The target is the inorganic pyrophosphatase Ppa from Spirochaetota.

Target sequence: MSIRKYLSTAPLFDITRYESEEDFTQDCIAFEGAPKKHPYDPDKLLLIIKPFSSNTTFYEFRVKDIRHAENMPSIVTDSGSNLFMARLWIRRGSMGVKYEPFEVGDTIKYYHDSELLHQVLTDRE

Starting binder: SEERIRRIKAIIKGLLGRLFRIVVDADDESISEEEREELEEEAKKALKILRALFRKGFLDPDEIRSLKLLYGLLAQQFGDEELADEVEEIANQ

Folding the sequences together gives this model.
């Protein structure tokens, strides 16, 4: 069985597909982050806002709503981490989806000290 | 009880949040293969728990949407056949 049956085969983000149109800055809002291929839909992409912050946010945009994209300097951390960064100019009034993860405690505790979870997952009553 | 439900929801949100963090951390090309394997194993454990809670009806629509996205991102990120096979179950809902 192909592992690609349900996943998009579209190429990774290609900034040259979004070459500038004149006067885009008045009709668009800029979003800056690390672009990521959408796993299911080749007509969408994800943008990871502040990827090295504990308050990382994922925005989902339609490719059609990207009027212009441009390179940004890569972010290099003290540990040497490096991510490709881009500025996307999104048409005003576009619809998108925002994924805002919560800051949470140590998830390892959920695996090792989770009597409640064990009960819920094995409950046949 | 209300407290039991609140604790379960806190677990769901915590696991979803951790998985989003793993997606970001796994993109870092500077991590060792060992660190990458540890992230994948942690992601698989979290996904297993979330999948079980999904099957029992504990996830709300927003949480299901996040879980569907995370499954696809992690399968894509790690190139893992087991995760890709599991996407079928979630994607078909």

All structures and effects on binding are computed estimates, untested by experiment.

Problem: In the binder, Lys13 (helix 1) rests against target Phe102, and Gln77 (helix 3) hydrogen-bonds to target Lys36. What do p.Lys13Arg and p.Gln77Ser do together?

Solution: They are predicted to be tolerated, so the starting design remains the reference. Arginine keeps the Phe102 contact, while the shorter serine loses the hydrogen bond, which may be dispensable.

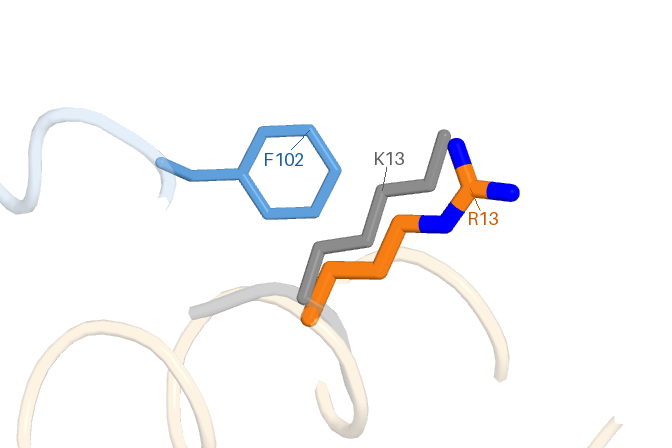
The change p.Lys13Arg beside target Phe102, with the old side chain gray, the new one orange and target residues blue. Dashes in these pictures mark polar contacts in a single prediction; the text goes by what most predictions agree on, which may be fewer bonds.

Problem: Binder Ile11 (helix 1) packs against target Tyr110, and Ser66 (helix 3) grazes target Tyr99. What follows from p.Ile11Val with p.Ser66Gly?

Solution: Predicted affinity holds, and the reference stays. Valine only brushes Tyr110 and Leu117, and glycine remains marginal, suggesting that neither original side chain contributes much.

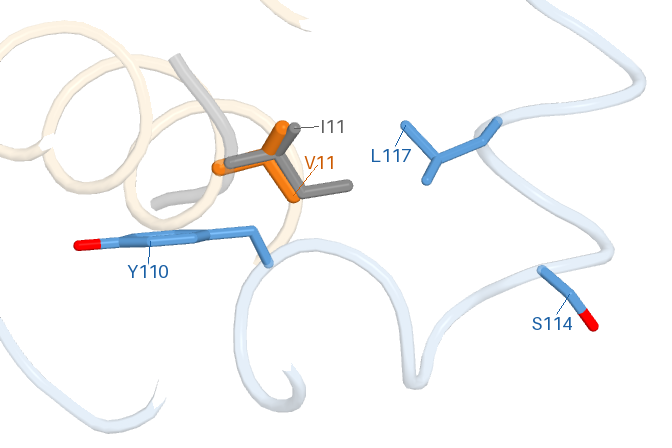
The change p.Ile11Val with target Tyr110, Ser114 and Leu117.

Problem: Binder Lys45 (helix 2) lies against target Tyr111. How does p.Lys45Ile fare?

Solution: The calculation shows no preference, leaving the reference in place. Isoleucine hardly reaches Tyr111, so this contact seems to matter little.

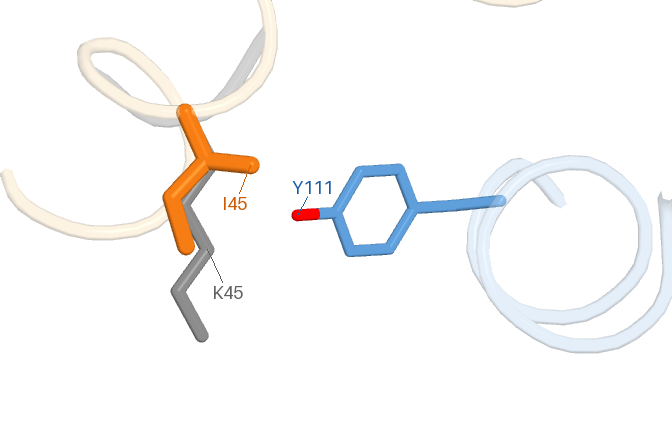
The change p.Lys45Ile beside target Tyr111.

Problem: Binder Gly17 (helix 1) makes only glancing contact with target Pro101 and Phe102. What does p.Gly17Asn do?

Solution: The modelled interface improves, and this variant becomes the reference. Asparagine packs against both residues and hydrogen-bonds to the Phe102 backbone, while binder Leu16 also gains contact with Phe102. The small amide probably fills a gap and satisfies an exposed backbone group.

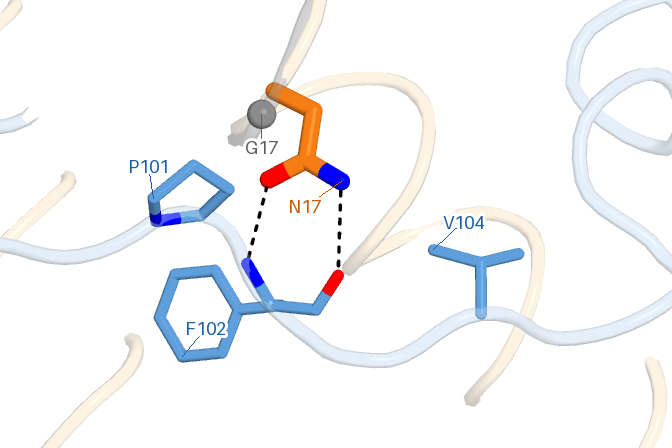
The change p.Gly17Asn with target Pro101, Phe102 and Val104.

Problem: In helix 1, binder Leu16 touches target Phe102, and Arg21 hydrogen-bonds to the backbone of target Pro51 and Ser53. Binder Lys68 (helix 3) bonds through its backbone to target Tyr40. What of p.Leu16Ile, p.Arg21Ala and p.Lys68His combined?

Solution: Predicted affinity falls, and the variant is dropped. Isoleucine and histidine retain the old contacts, with histidine also packing on Tyr40, but alanine cannot make arginine's hydrogen bonds. That loss is a plausible cause, though binder Asn17 also stops packing against Phe102.

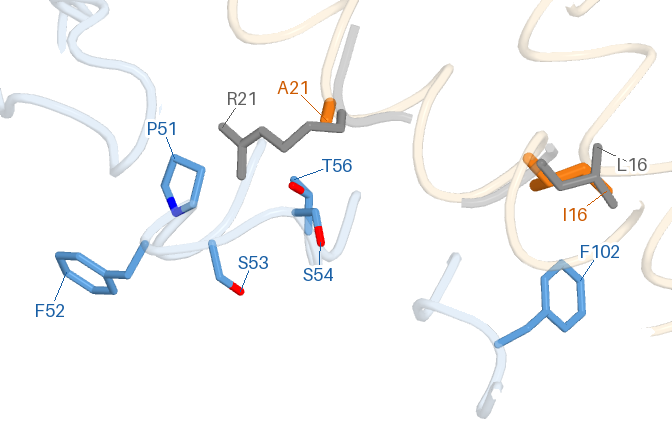
The changes p.Arg21Ala and p.Leu16Ile with target Pro51, Ser53, Ser54 and Phe102.

Problem: Binder Ser66 now rests against target Phe102. What is the effect of p.Ser66His?

Solution: It is predicted to be tolerated, and the reference stands. Histidine packs against Tyr99 and Phe102 and hydrogen-bonds to the backbone of target Glu100. The contacts do not explain why these additions bring no gain.

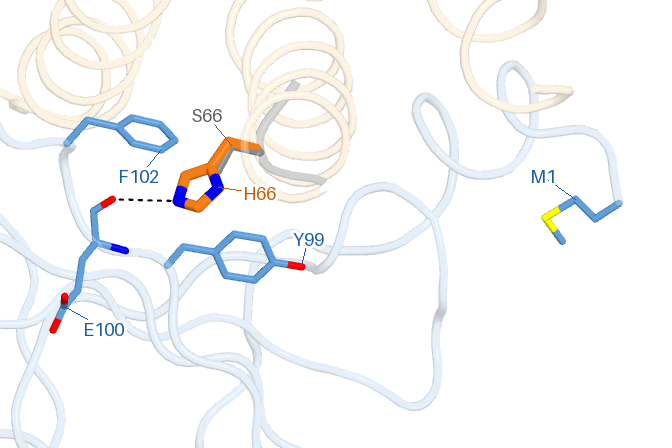
The change p.Ser66His with target Tyr99, Glu100 and Phe102.

Problem: Binder Ala10 (helix 1) sits against target Tyr110. What happens with p.Ala10Glu?

Solution: Predicted affinity barely moves, so alanine stays. Glutamate keeps the contact and hydrogen-bonds to the backbone of target Gly105, perhaps only replacing bonds to water.

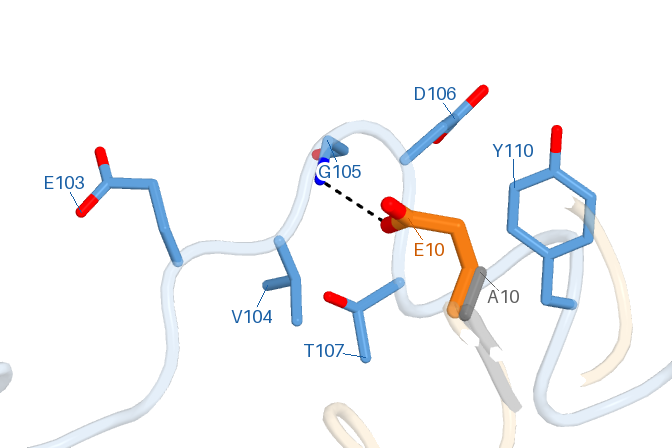
The change p.Ala10Glu with target Gly105 and Tyr110.

Problem: Binder Leu15 (helix 1) contacts target Tyr111. Binder Lys56 (helix 2) packs against target Val120 and Leu121 and bonds to the Asp123 backbone. Binder Leu73 (helix 3) meets target Pro39, Leu46 and Phe58. How do p.Leu15Phe, p.Lys56Arg and p.Leu73Phe fare together?

Solution: They are predicted to destabilize the complex greatly and are discarded. Both phenylalanines keep their predecessors' partners, Phe73 also reaches target Lys36, and arginine replaces packing with backbone hydrogen bonds. Binder Leu16 and Asp28 lose contacts, so the added bulk may shift the binder, but no single change can be blamed.

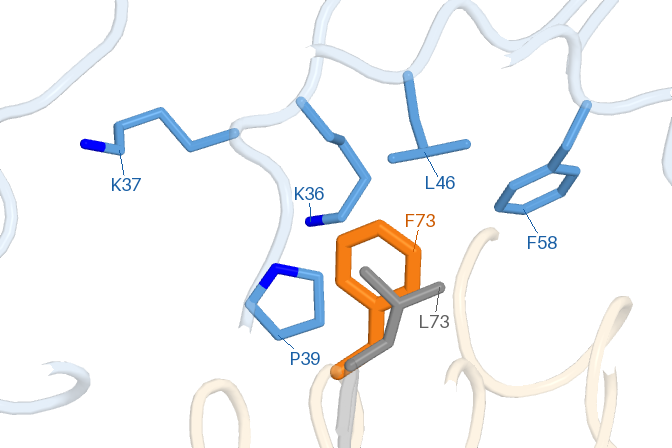
The change p.Leu73Phe with target Lys36, Pro39, Leu46 and Phe58.

Problem: Binder Tyr71 (helix 3) skims target Tyr40. What does p.Tyr71Asp do?

Solution: The modelled interface is about as good, and the reference is kept. Aspartate is equally peripheral, which probably explains why such different chemistry is accepted.

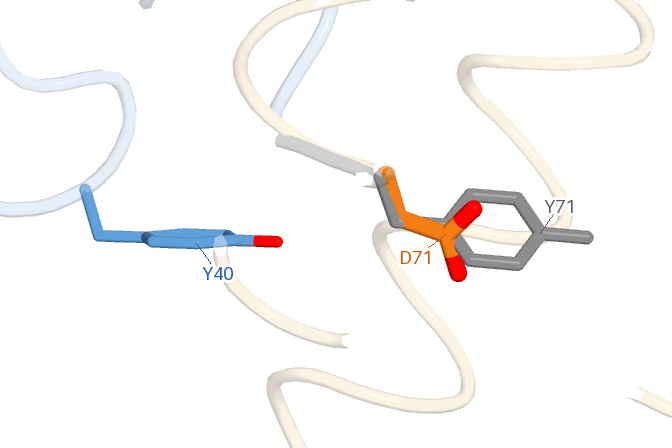
The change p.Tyr71Asp beside target Tyr40.

Problem: Binder Asn17 packs against target Pro101 and Phe102 and bonds to the latter's backbone. What follows from p.Asn17Met?

Solution: This change is disfavored by the calculation, so asparagine stays. Methionine loses the hydrogen bond and merely grazes Pro101, Phe102 and Val104. Since glycine also does worse here, a compact polar group appears to matter more than bulk.

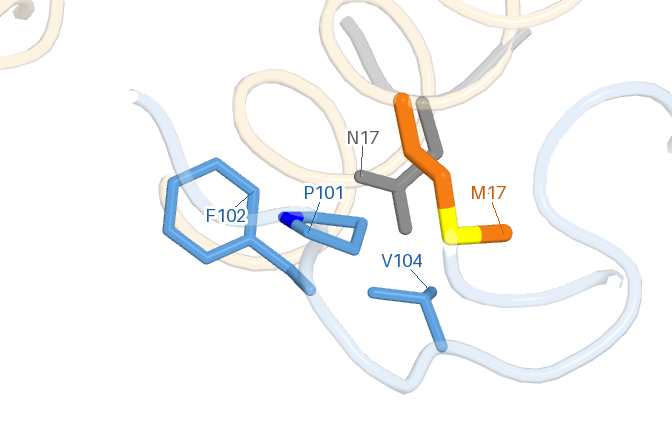
The change p.Asn17Met with target Pro101, Phe102 and Val104.

Problem: In the current reference, binder Lys45 has no persistent target contact. What about reversing its charge with p.Lys45Glu?

Solution: The reversal is predicted to be tolerated but is not adopted. Glutamate finds no steady partner either, consistent with a position at the fringe.

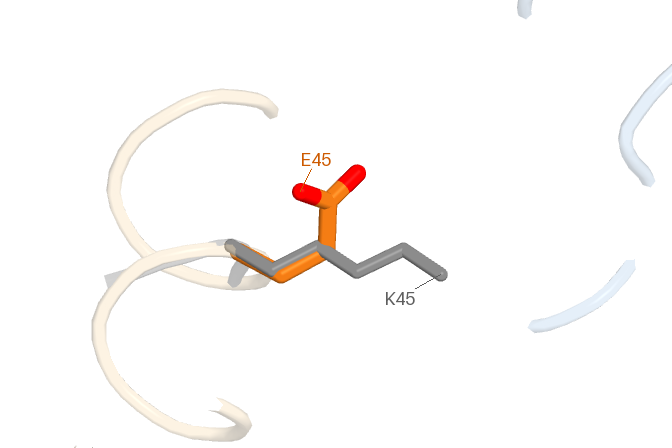
The change p.Lys45Glu, with no target residue near enough to draw.

Problem: Along helix 1, binder Ala10 touches target Tyr110, binder Lys13 touches target Phe102, and binder Val24 nestles among target Ile48, Pro51 and Phe58. What do p.Ala10Ser, p.Lys13Tyr and p.Val24Phe do?

Solution: Predicted affinity falls steeply, and the reference is retained. Serine adds a hydrogen bond to target Glu103, and tyrosine leaves Phe102 for Glu103. Phenylalanine keeps Ile48 but trades Pro51 and Phe58 for target Lys50 and Leu83, while binder Asn17 loses its backbone partner. The ring may be too large for valine's pocket, although the tyrosine could also be responsible.

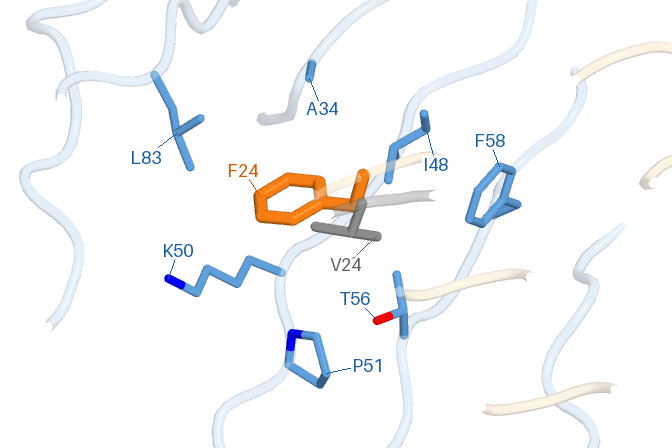
The change p.Val24Phe with target Ile48, Lys50, Pro51, Phe58 and Leu83.

Problem: Binder Asp27 (helix 1) forms a salt bridge with target Lys36. Binder Gln76 (helix 3) packs against target Lys37 and bonds to its backbone. What comes of p.Asp27Met with p.Gln76Tyr?

Solution: The pair is predicted to be severely damaging and is set aside. Methionine gives up the salt bridge to pack against target Ile48 and Leu83. Tyrosine contacts target Leu7 and Lys37 without the hydrogen bond. Either lost polar interaction could account for the result.

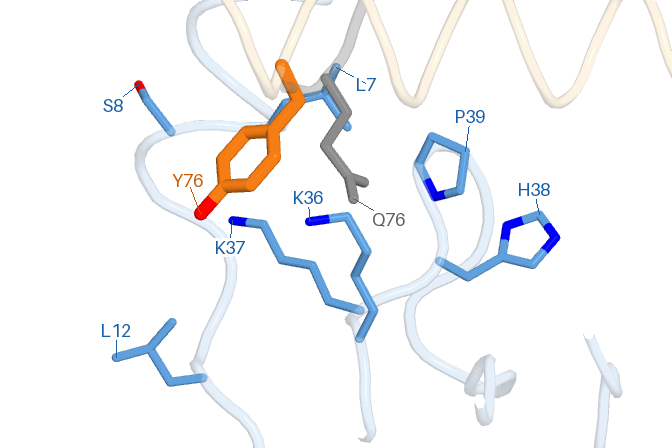
The change p.Gln76Tyr with target Leu7, Lys36 and Lys37.

Problem: Binder Asp27 still pairs with target Lys36, and binder Val87 (helix 4) packs against target Tyr40. What comes of p.Asp27Met with p.Val87Ala?

Solution: This combination is favored by the calculation and becomes the reference. Methionine lies against target Lys36, Ile48 and Leu83, while alanine only brushes target Ile3 and Tyr40. Covering a hydrophobic patch may outweigh the salt bridge, though neither change is tested alone. Suspicion for the preceding variant now shifts to p.Gln76Tyr.

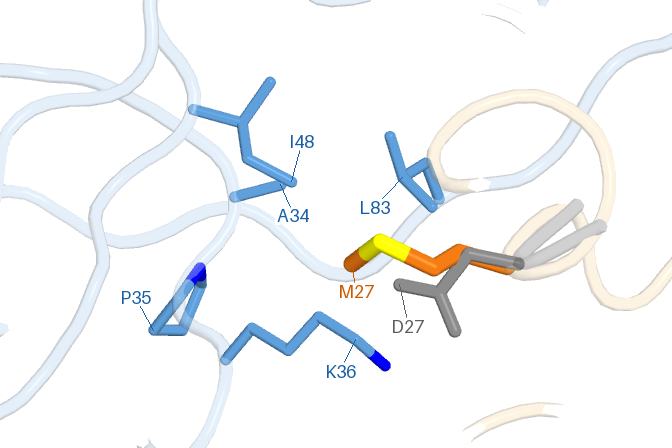
The change p.Asp27Met with target Lys36, Ile48 and Leu83.

Problem: Binder Ser66 touches target Phe102, while binder Gln76 contacts target Leu7 and bonds to the Lys37 backbone. How does p.Ser66His fare with p.Gln76Tyr?

Solution: The modelled interface deteriorates sharply, so neither is kept. Histidine packs against target Tyr99, and tyrosine retains Leu7 but again lacks the hydrogen bond. Because p.Ser66His alone is tolerated in an earlier reference, and both Tyr76 variants fare very poorly, the tyrosine is the likelier cause.

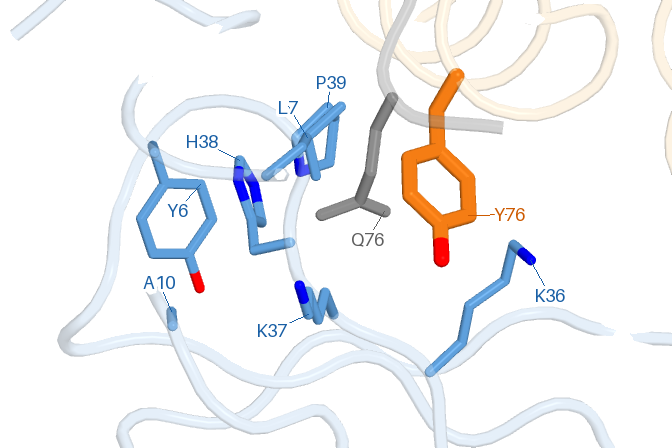
The change p.Gln76Tyr with target Leu7, Lys37 and Pro39.

Problem: Binder Phe20 (helix 1) packs against target Phe58 and Tyr99. What does p.Phe20Tyr do?

Solution: Predicted affinity is essentially level, and phenylalanine stays. Tyrosine keeps both partners, suggesting that the ring does the work and the hydroxyl adds little.

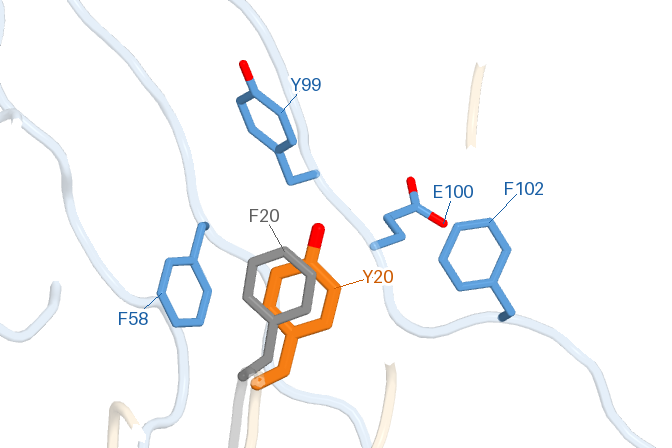
The change p.Phe20Tyr with target Phe58 and Tyr99.

Problem: Binder Ala10 and Lys13 contact target Tyr110 and Phe102, respectively. Binder Ser30, in the loop after helix 1, bonds to the backbone of target Gly80. What follows from p.Ala10Glu, p.Lys13Arg and p.Ser30Gly?

Solution: The set is predicted to be advantageous and becomes the reference. Glutamate only skims Tyr110 and its surroundings, arginine keeps Phe102, and glycine loses the hydrogen bond. Nearby, binder Asp28 switches its hydrogen bond from target Ser81 to Thr77. Glycine may let the loop settle differently, but the contacts do not clearly explain the gain, and no change can claim it alone.

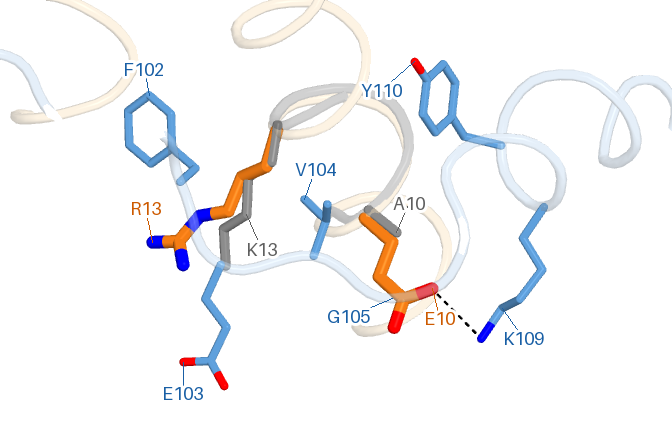
The changes p.Ala10Glu and p.Lys13Arg with target Phe102, Val104, Gly105 and Tyr110.

The best design carries p.Ala10Glu, p.Lys13Arg, p.Gly17Asn, p.Asp27Met, p.Ser30Gly and p.Val87Ala. The calculation favors it strongly over the start and models its interface with confidence.

Final binder: SEERIRRIKEIIRGLLNRLFRIVVDAMDEGISEEEREELEEEAKKALKILRALFRKGFLDPDEIRSLKLLYGLLAQQFGDEELADEAEEIANQ

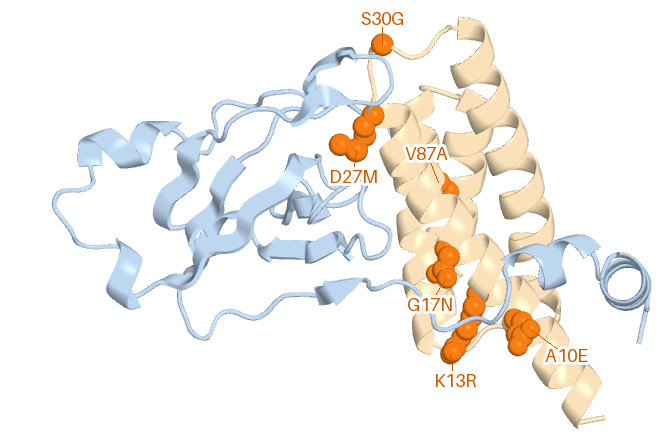
The final complex, with the target pale blue, the binder pale orange and side chains that differ from the start as orange spheres.

The predictions favor a hydrophobic center built from binder helices 1 and 3: an aromatic ring at position 20 against target Phe58 and Tyr99, Val24 and Leu73 around target Phe58, and Met27 over target Ile48 and Leu83. Binder Ile8, Ile49 and Leu53 cover the target's helical patch of Leu116, Leu117, Val120 and Leu121, though they are never varied.

Around that center, the models favor polar side chains that reach the target's backbone: binder Asn17 to Phe102 most clearly, and probably binder Arg21 to Pro51 and Ser53 and binder Gln76 to Lys37. Binder positions 10, 45 and 71 appear permissive. The predictions argue against methionine at 17 and tyrosine at 76 and, less certainly, against removing Arg21 or crowding positions 24 and 73 with aromatic rings.